The starting design is a nanobody that sits against a response regulator from Alphaproteobacteria, touching it with all three CDRs and part of the framework. Residues are numbered sequentially along each chain, not by an antibody scheme. All structures and changes in binding described here come from computation, not measurement.

Target sequence: MRTIAVVDDSPSMLQGLGRLLSAHGFHVRTFASAEAFLEAYVECEADCLLLDIHLGGISGIDLQRQLIALGSELPVIMMTAIHNEVTRQEAFDAGCVAYLKKPFLSKLLIDAIGRIP

Starting design: EVQLVESGGGLVQAGGSLRLFCAASGFTVSDYSIAWLRQAPGKRREWVATINSRGTTYYADSVKDRFTISRDNAKNTVSLQMNSLKPEDTAIYFCARLPSYRSRNREDRKTYWGQGTQVTVSS

Predicted structure:
Amino acid sequence: MRTIAVVDDSPSMLQGLGRLLSAHGFHVRTFASAEAFLEAYVECEADCLLLDIHLGGISGIDLQRQLIALGSELPVIMMTAIHNEVTRQEAFDAGCVAYLKKPFLSKLLIDAIGRIP
Amino acid sequence: EVQLVESGGGLVQAGGSLRLFCAASGFTVSDYSIAWLRQAPGKRREWVATINSRGTTYYADSVKDRFTISRDNAKNTVSLQMNSLKPEDTAIYFCARLPSYRSRNREDRKTYWGQGTQVTVSS
């Protein structure tokens, strides 16, 4: 069974994604900030990180850069409500494996997770 | 069985040096990212340094230029050379094998920890 970590500073988004992912057979670990995730990272044992780009503290792109600097190989799927090509390119340059614009269909998220080995 | 065993800890005066070793069995160290973390009394465990499968090294700002992580593939060990030690470096030091996502092997998605070795730096 795969564990999905979710970082988003919206409580309703964390709840909704938690319910969606649990209904699809995943264990879900939710974090309200990038900082909270960094504190838990080494012990989290997640298979994938679903990461909002626009957070109240460190941005999702900055979190991904810090994870790479720690030596992390954790696959990251980024999500954002504010989409433009500059932000999309920054996300892929930071090493994410997928990029989803909100709102997204549940199937698109589940398919993206399914492509992670 | 995956195992990591730390050694080389001890008591040292401030300004001194120690070298820690992490002996791995049950896997090849060059196939994974191996990290050192430390836990001081009353504090949460903090990351210190990593060497990834390509040999690239990363360091926490607090130890940069004083600590060096290295790997010996023939001995299947990772080491941490600690120079210019400070009382603030006093902690239990753990090595860990970080998760890998290159295969479908679910055991590769786990973090494996050593038991730790005590480093005490006297002022």

Binder framework residues L37, W47 and W113 cover a helical patch formed by target V42, E43 and L70. Nearby, binder S33 and T50 hydrogen-bond to the target backbone at G71 and L70, respectively. In CDR3, Y101 lies against target D47, E73, L74 and P75, while R102 forms a salt bridge with target E73, and R106 and R109 do so with target D47. Each round edits the incumbent, the best binder so far, and is compared with it.

Round 1 combines Y58A in CDR2 with R104N and R109S in CDR3. Y58 rests on target A69 and G71, R104 touches target P117, and R109 pairs with target D47 and hydrogen-bonds to the P117 backbone. With these edits, the predicted association deteriorates sharply. No reliable pose emerges, and the loss cannot be assigned to any one of the three shortened side chains.

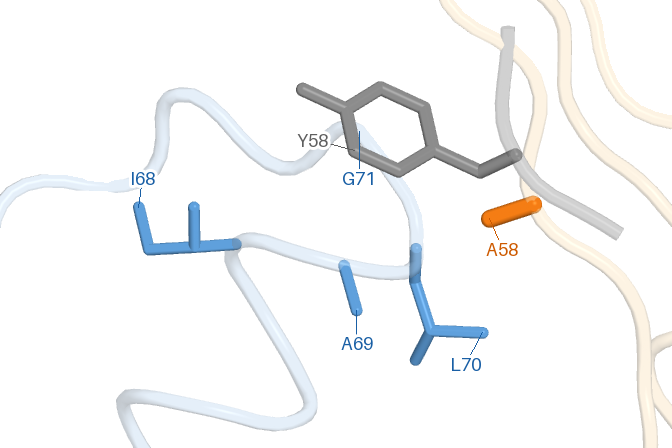
Binder edit Y58A beside target I68, A69, L70 and G71, with the old side chain gray, the new one orange and target residues blue. Here and below, any dashes link polar atoms that lie close in one sampled model; the text goes by what most predictions agree on, which may be fewer bonds.

Round 2 makes P99G, Y101L and R109Y in CDR3. P99 grazes target E73, Y101 supplements its packing with a hydrogen bond to the target A46 backbone, and R109 pairs with target D47. When introduced together, these edits greatly impair modelled binding. The pose is uncertain; a looser loop, a missing ring and a lost charge could each contribute.

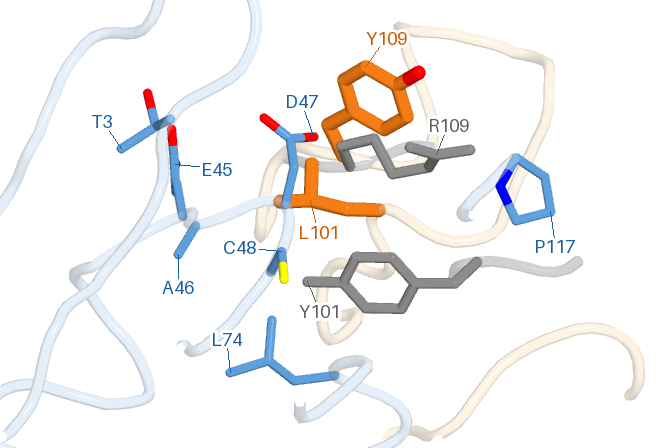
Y101L and R109Y, laid onto the earlier design's pose, near target E45, A46, D47, L74 and P117.

Round 3 tries L98S, Y101K and R104M in CDR3. L98 lightly touches target V42 and L70, Y101 lies between the target loops carrying D47 and E73, and R104 meets target P117. Adding these edits should make binding much weaker. New contacts cannot be assigned, but a lysine near those acids apparently does not compensate for what is removed.

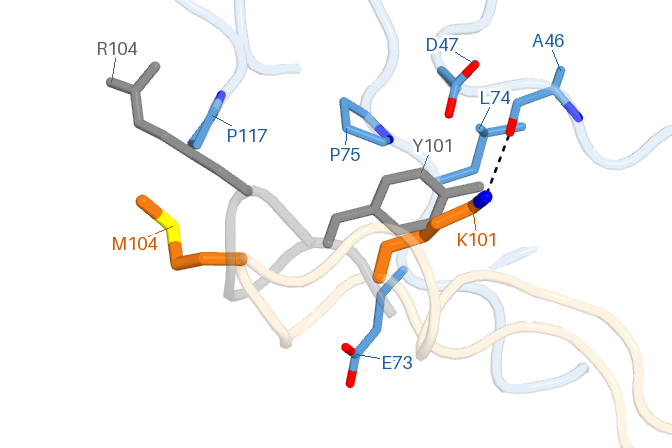
Y101K and R104M with target D47, E73, L74, P75 and P117.

Round 4 makes S100P alone, at a CDR3 serine that only brushes target E73. With this edit, the computed association deteriorates severely, leaving no dependable pose. So slight a contact does not explain the loss. Proline restricts the backbone and removes its amide hydrogen, which may distort the loop beside binder Y101.

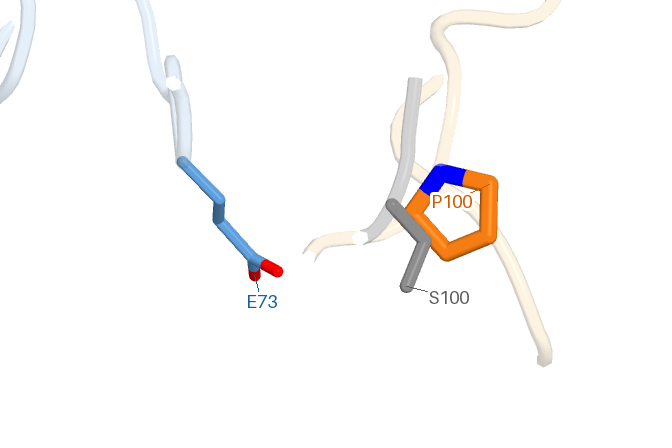
S100P next to target E73.

Round 5 combines Y58F, R104L and R106P. Y58 contacts target A69 and G71, R104 contacts target P117, and R106 pairs with target D47 while lying near the like-charged target R2. Once introduced, the set impairs predicted binding, though less severely than the preceding edits. The binder cannot be placed reliably; losing a salt bridge or constraining CDR3 may outweigh any relief from repulsion.

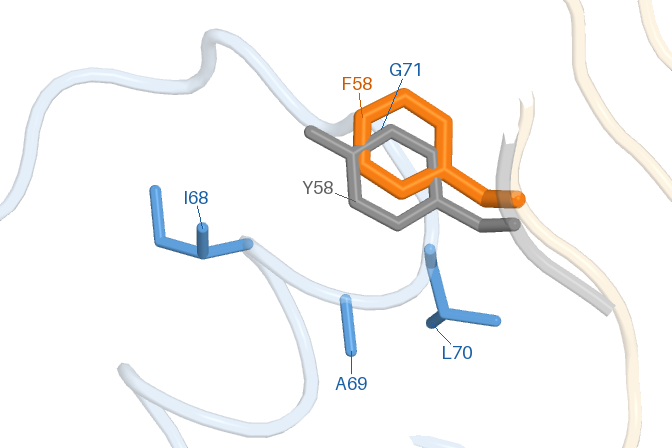
Y58F with target I68, A69, L70 and G71.

Round 6 makes Y101N, R106F and T111R. Y101 and R106 both contact target D47, while T111, late in CDR3, forms backbone-mediated hydrogen bonds with target V42 and E45. Adding the three should make binding far weaker. No clear pose remains, perhaps because several CDR3 attachment points change at once.

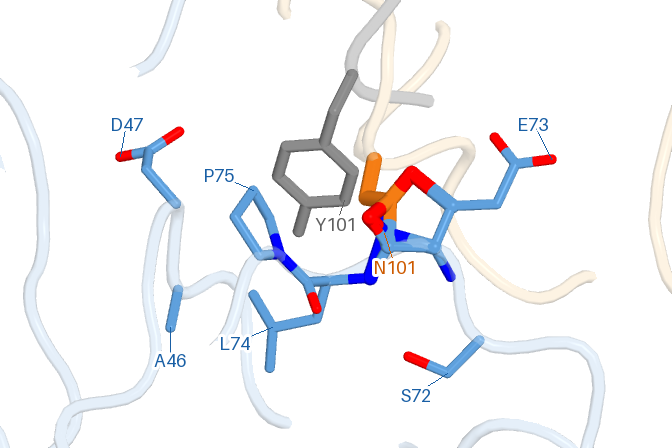
Y101N among target A46, D47, E73, L74 and P75.

Round 7 tests Y101F, R102N and R106P. The original residues supply, in order, a hydrogen bond to the target A46 backbone and salt bridges to target E73 and D47. With these edits, the modelled association deteriorates greatly and the placement becomes uncertain. Removing two positive charges from an acidic site is a plausible cause, although no edit is isolated.

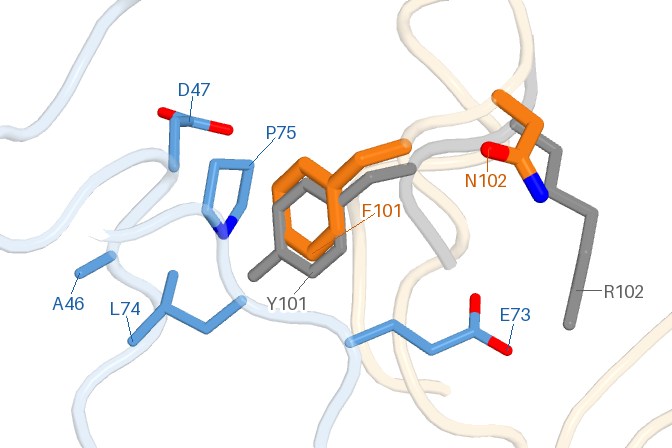
Y101F and R102N with target A46, D47, E73, L74 and P75.

Round 8 brings together Y101H, S103W and K110P in CDR3. Y101 packs between the two target loops, S103 has no persistent contact, and K110 skims target E45. When introduced into the binder, these edits strongly impair predicted binding. Without a trustworthy pose, the effects of the smaller ring, the bulky tryptophan and the proline remain unresolved.

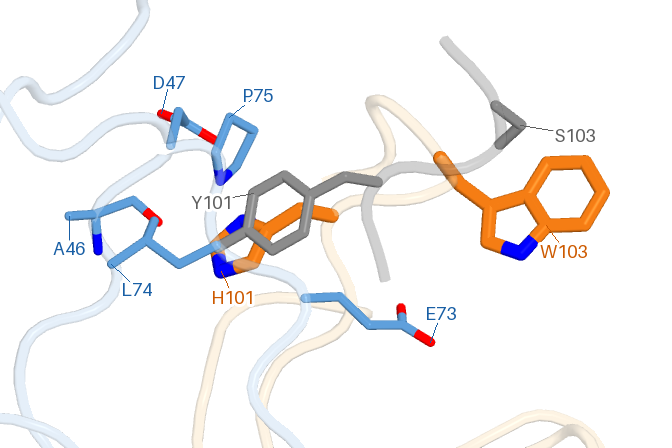
Y101H and S103W with target A46, D47, E73, L74 and P75.

Round 9 makes Y101R alone, replacing the ring that lies against target D47, E73, L74 and P75. This edit should make binding much weaker, and it yields no reliable pose. Despite the neighboring acids, this position seems to need the shape of a ring more than a positive charge.

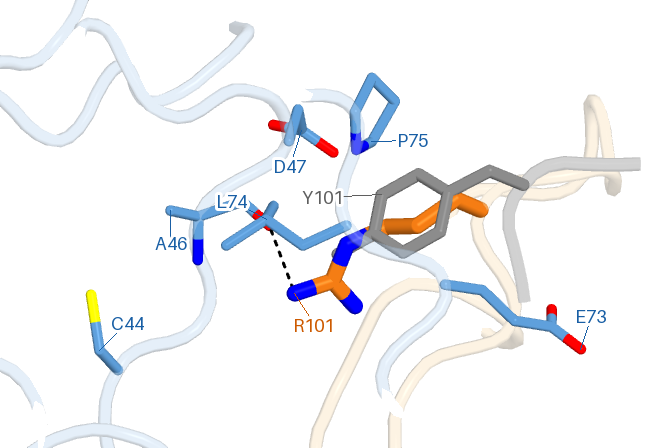
Y101R among target C44, A46, D47, E73, L74 and P75.

Round 10 tries Y101M at the same tyrosine, with its loop packing and its bond to target A46. With methionine, the predicted association again deteriorates sharply. Its contacts are uncertain, but the result suggests that a flexible hydrophobic chain cannot stand in for a flat aromatic surface.

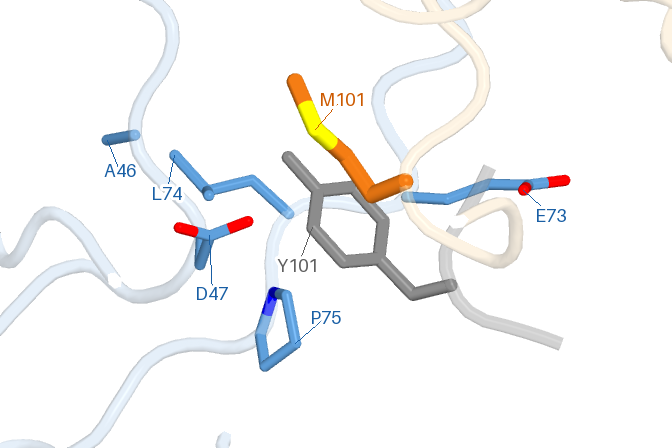
Y101M among target A46, D47, E73, L74 and P75.

Round 11, still working from the starting design, pairs S53H in CDR2 with K110H in CDR3. S53 and K110 make only glancing contact with target E73 and E45, respectively. When introduced together, the edits improve predicted binding, and the variant becomes the incumbent. H53 now hydrogen-bonds to target E73, and H110 to target E45. The histidines probably present polar groups at a suitable distance from these acids, though their separate contributions are unknown.

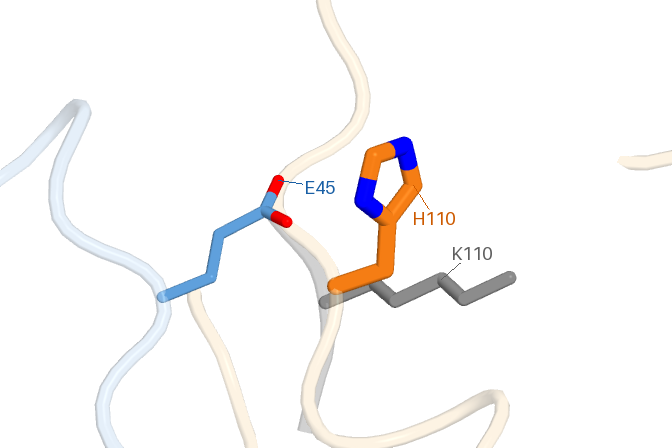
K110H beside target E45.

Round 12 makes Y101H alone. In the new incumbent, Y101 keeps its packing and its bond to target A46, and also has a backbone hydrogen bond to target E73. Adding this edit should make binding weaker, so tyrosine stays. H101 retains both bonds but no longer packs against target E73. Binder R109 loses its bond to target P117, while binder T111 gains packing against target V42. The smaller, more polar ring probably fills the site less well.

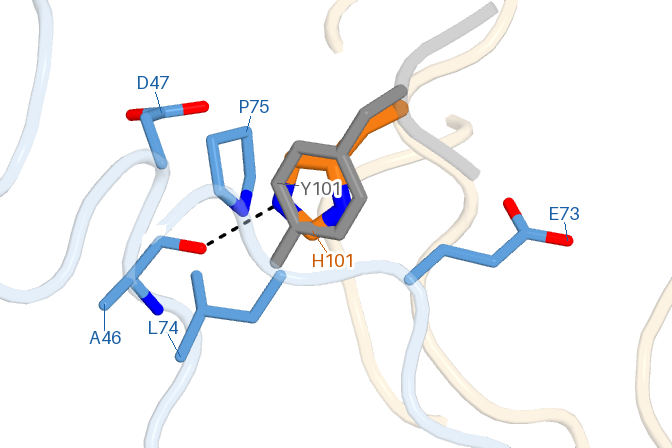
Y101H among target A46, D47, E73, L74 and P75.

Round 13 tests Y58G, removing the CDR2 side chain that rests on target A69 and G71. With this edit, the computed association improves, and G58 joins both histidines in the incumbent. G58 itself scarcely reaches target A69, but binder W47 now packs against that alanine and binder L98 against target G71. Binder H53 loses its bond to target E73. Removing the ring may let neighboring residues settle closer. The earlier Y58A came with two arginine replacements, which could have masked a similar benefit.

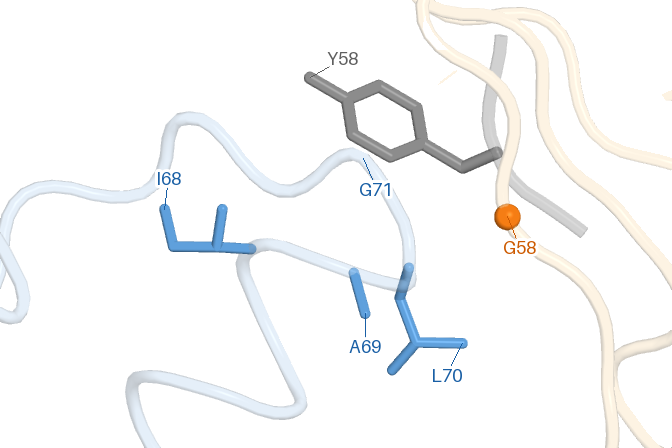
Y58G with target I68, A69, L70 and G71.

Round 14 makes H110R, where the histidine both hydrogen-bonds to and leans on target E45. When introduced, the edit has no clear effect on predicted binding, and the incumbent keeps H110. R110 makes only marginal contact with that glutamate and forms no salt bridge. The histidine's bond therefore seems dispensable, unless general charge attraction offsets its loss.

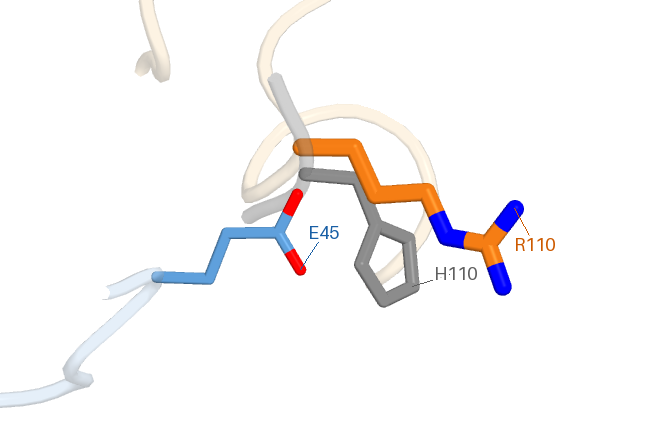
H110R beside target E45.

Round 15 combines T50Q and H53R in CDR2 with R104I. T50 packs against target L70 and bonds to its backbone, H53 grazes target E73, and R104 now has no lasting contact. Adding these edits should make binding far weaker, and no dependable pose results. Glutamine may be too long for the close fit of threonine, but the other edits cannot be excluded.

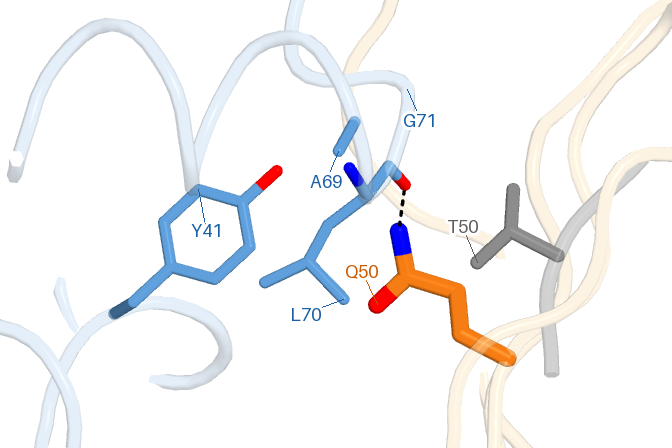
T50Q with target Y41, A69, L70 and G71.

Round 16 makes Y101H, R102G and R106P. Y101 spans the two target loops, R102 packs and pairs with target E73, and R106 pairs with target D47. With this set, the modelled association deteriorates severely and the pose is unresolved. The loss exceeds that from Y101H alone on the previous incumbent, suggesting an added cost from removing the charges or altering the loop backbone.

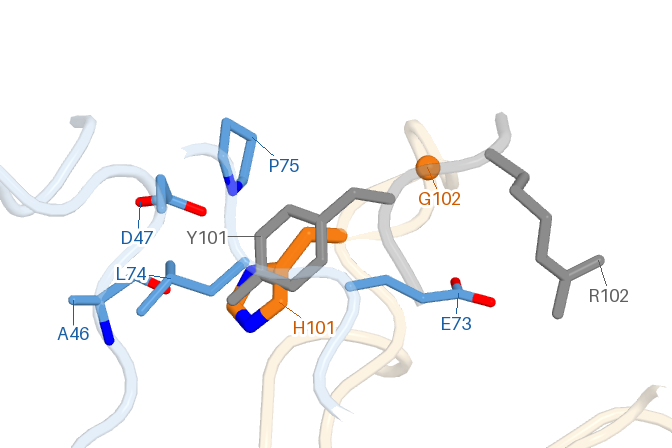
Y101H and R102G with target A46, D47, E73, L74 and P75.

Round 17 tests R109F, at an arginine that now only brushes target E45, D47 and P117. Introduced alone, it greatly impairs predicted binding and leaves no reliable placement. Those faint contacts do not account for the loss. The arginine may attract the acidic surface from a distance or support the shape of CDR3, consistent with the losses in rounds containing R109S and R109Y.

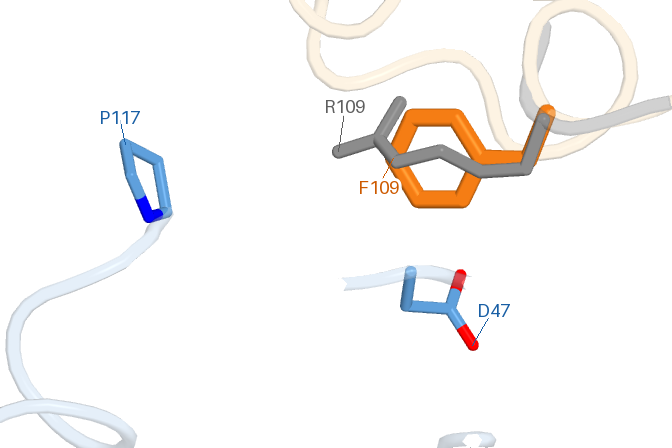
R109F near target D47 and P117.

Round 18 combines L98T, S100R and Y101F. In the incumbent, L98 rests on target G71, S100 hydrogen-bonds to target E73, and Y101 packs between the loops and bonds to target A46. Adding these edits should make binding tighter, and all three are carried forward. T98 packs against target V42, R100 only grazes target E73, and F101 keeps the ring packing and the backbone bond to target E73 without the bond to A46.

The pose also shifts. Binder S33 moves its hydrogen bond from target G71 to L70, binder L37 gains target E43, and binder W47 leaves target A69. Framework R44 loses a salt bridge with target E39 and approaches the like-charged target R29. The gain may reflect this overall reseating and cannot be credited to one edit. Phenylalanine appears acceptable at position 101, which points toward the arginine replacements as the problem in round 7.

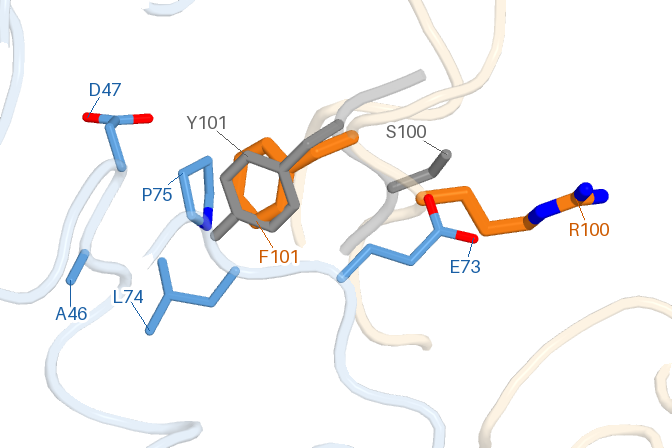
Y101F and S100R with target A46, D47, E73, L74 and P75.

The best design overall carries S53H, Y58G, L98T, S100R, Y101F and K110H. It is predicted to bind far better than the starting design, and its interface is modelled with confidence.

Final design: EVQLVESGGGLVQAGGSLRLFCAASGFTVSDYSIAWLRQAPGKRREWVATINHRGTTGYADSVKDRFTISRDNAKNTVSLQMNSLKPEDTAIYFCARTPRFRSRNREDRHTYWGQGTQVTVSS

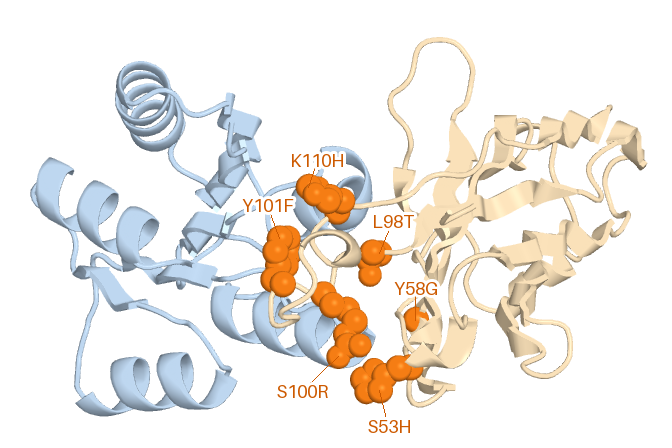
The whole final complex, with the target pale blue, the binder pale orange and side chains that differ from the start as orange spheres.

The predictions favor a six-membered aromatic ring at binder position 101, lying against target D47, E73, L74 and P75. Tyrosine or, in the final context, phenylalanine serves; histidine is poorer, and methionine and arginine are far poorer. They also favor keeping CDR3 arginines at 109 and probably at 102 and 106, although the latter two change only alongside other edits.

The framework carries much of the remaining modelled interface, though no round tests it. Binder L37, W47 and W113 provide hydrophobic cover for the target helix from L38 to E43, with W47 also reaching target L70, and binder R45 pairs with target E43. Small polar residues at binder 33, 50 and 52 hydrogen-bond to target L70, Y41 and A69, respectively. Around this core, the predictions favor glycine over tyrosine at binder 58, the histidine pair at 53 and 110 (with arginine comparable at 110), and T98 and R100 together with F101. They disfavor proline at binder 100, a flexible chain in place of the ring at 101, and trading the positive charge at 109 for an aromatic group.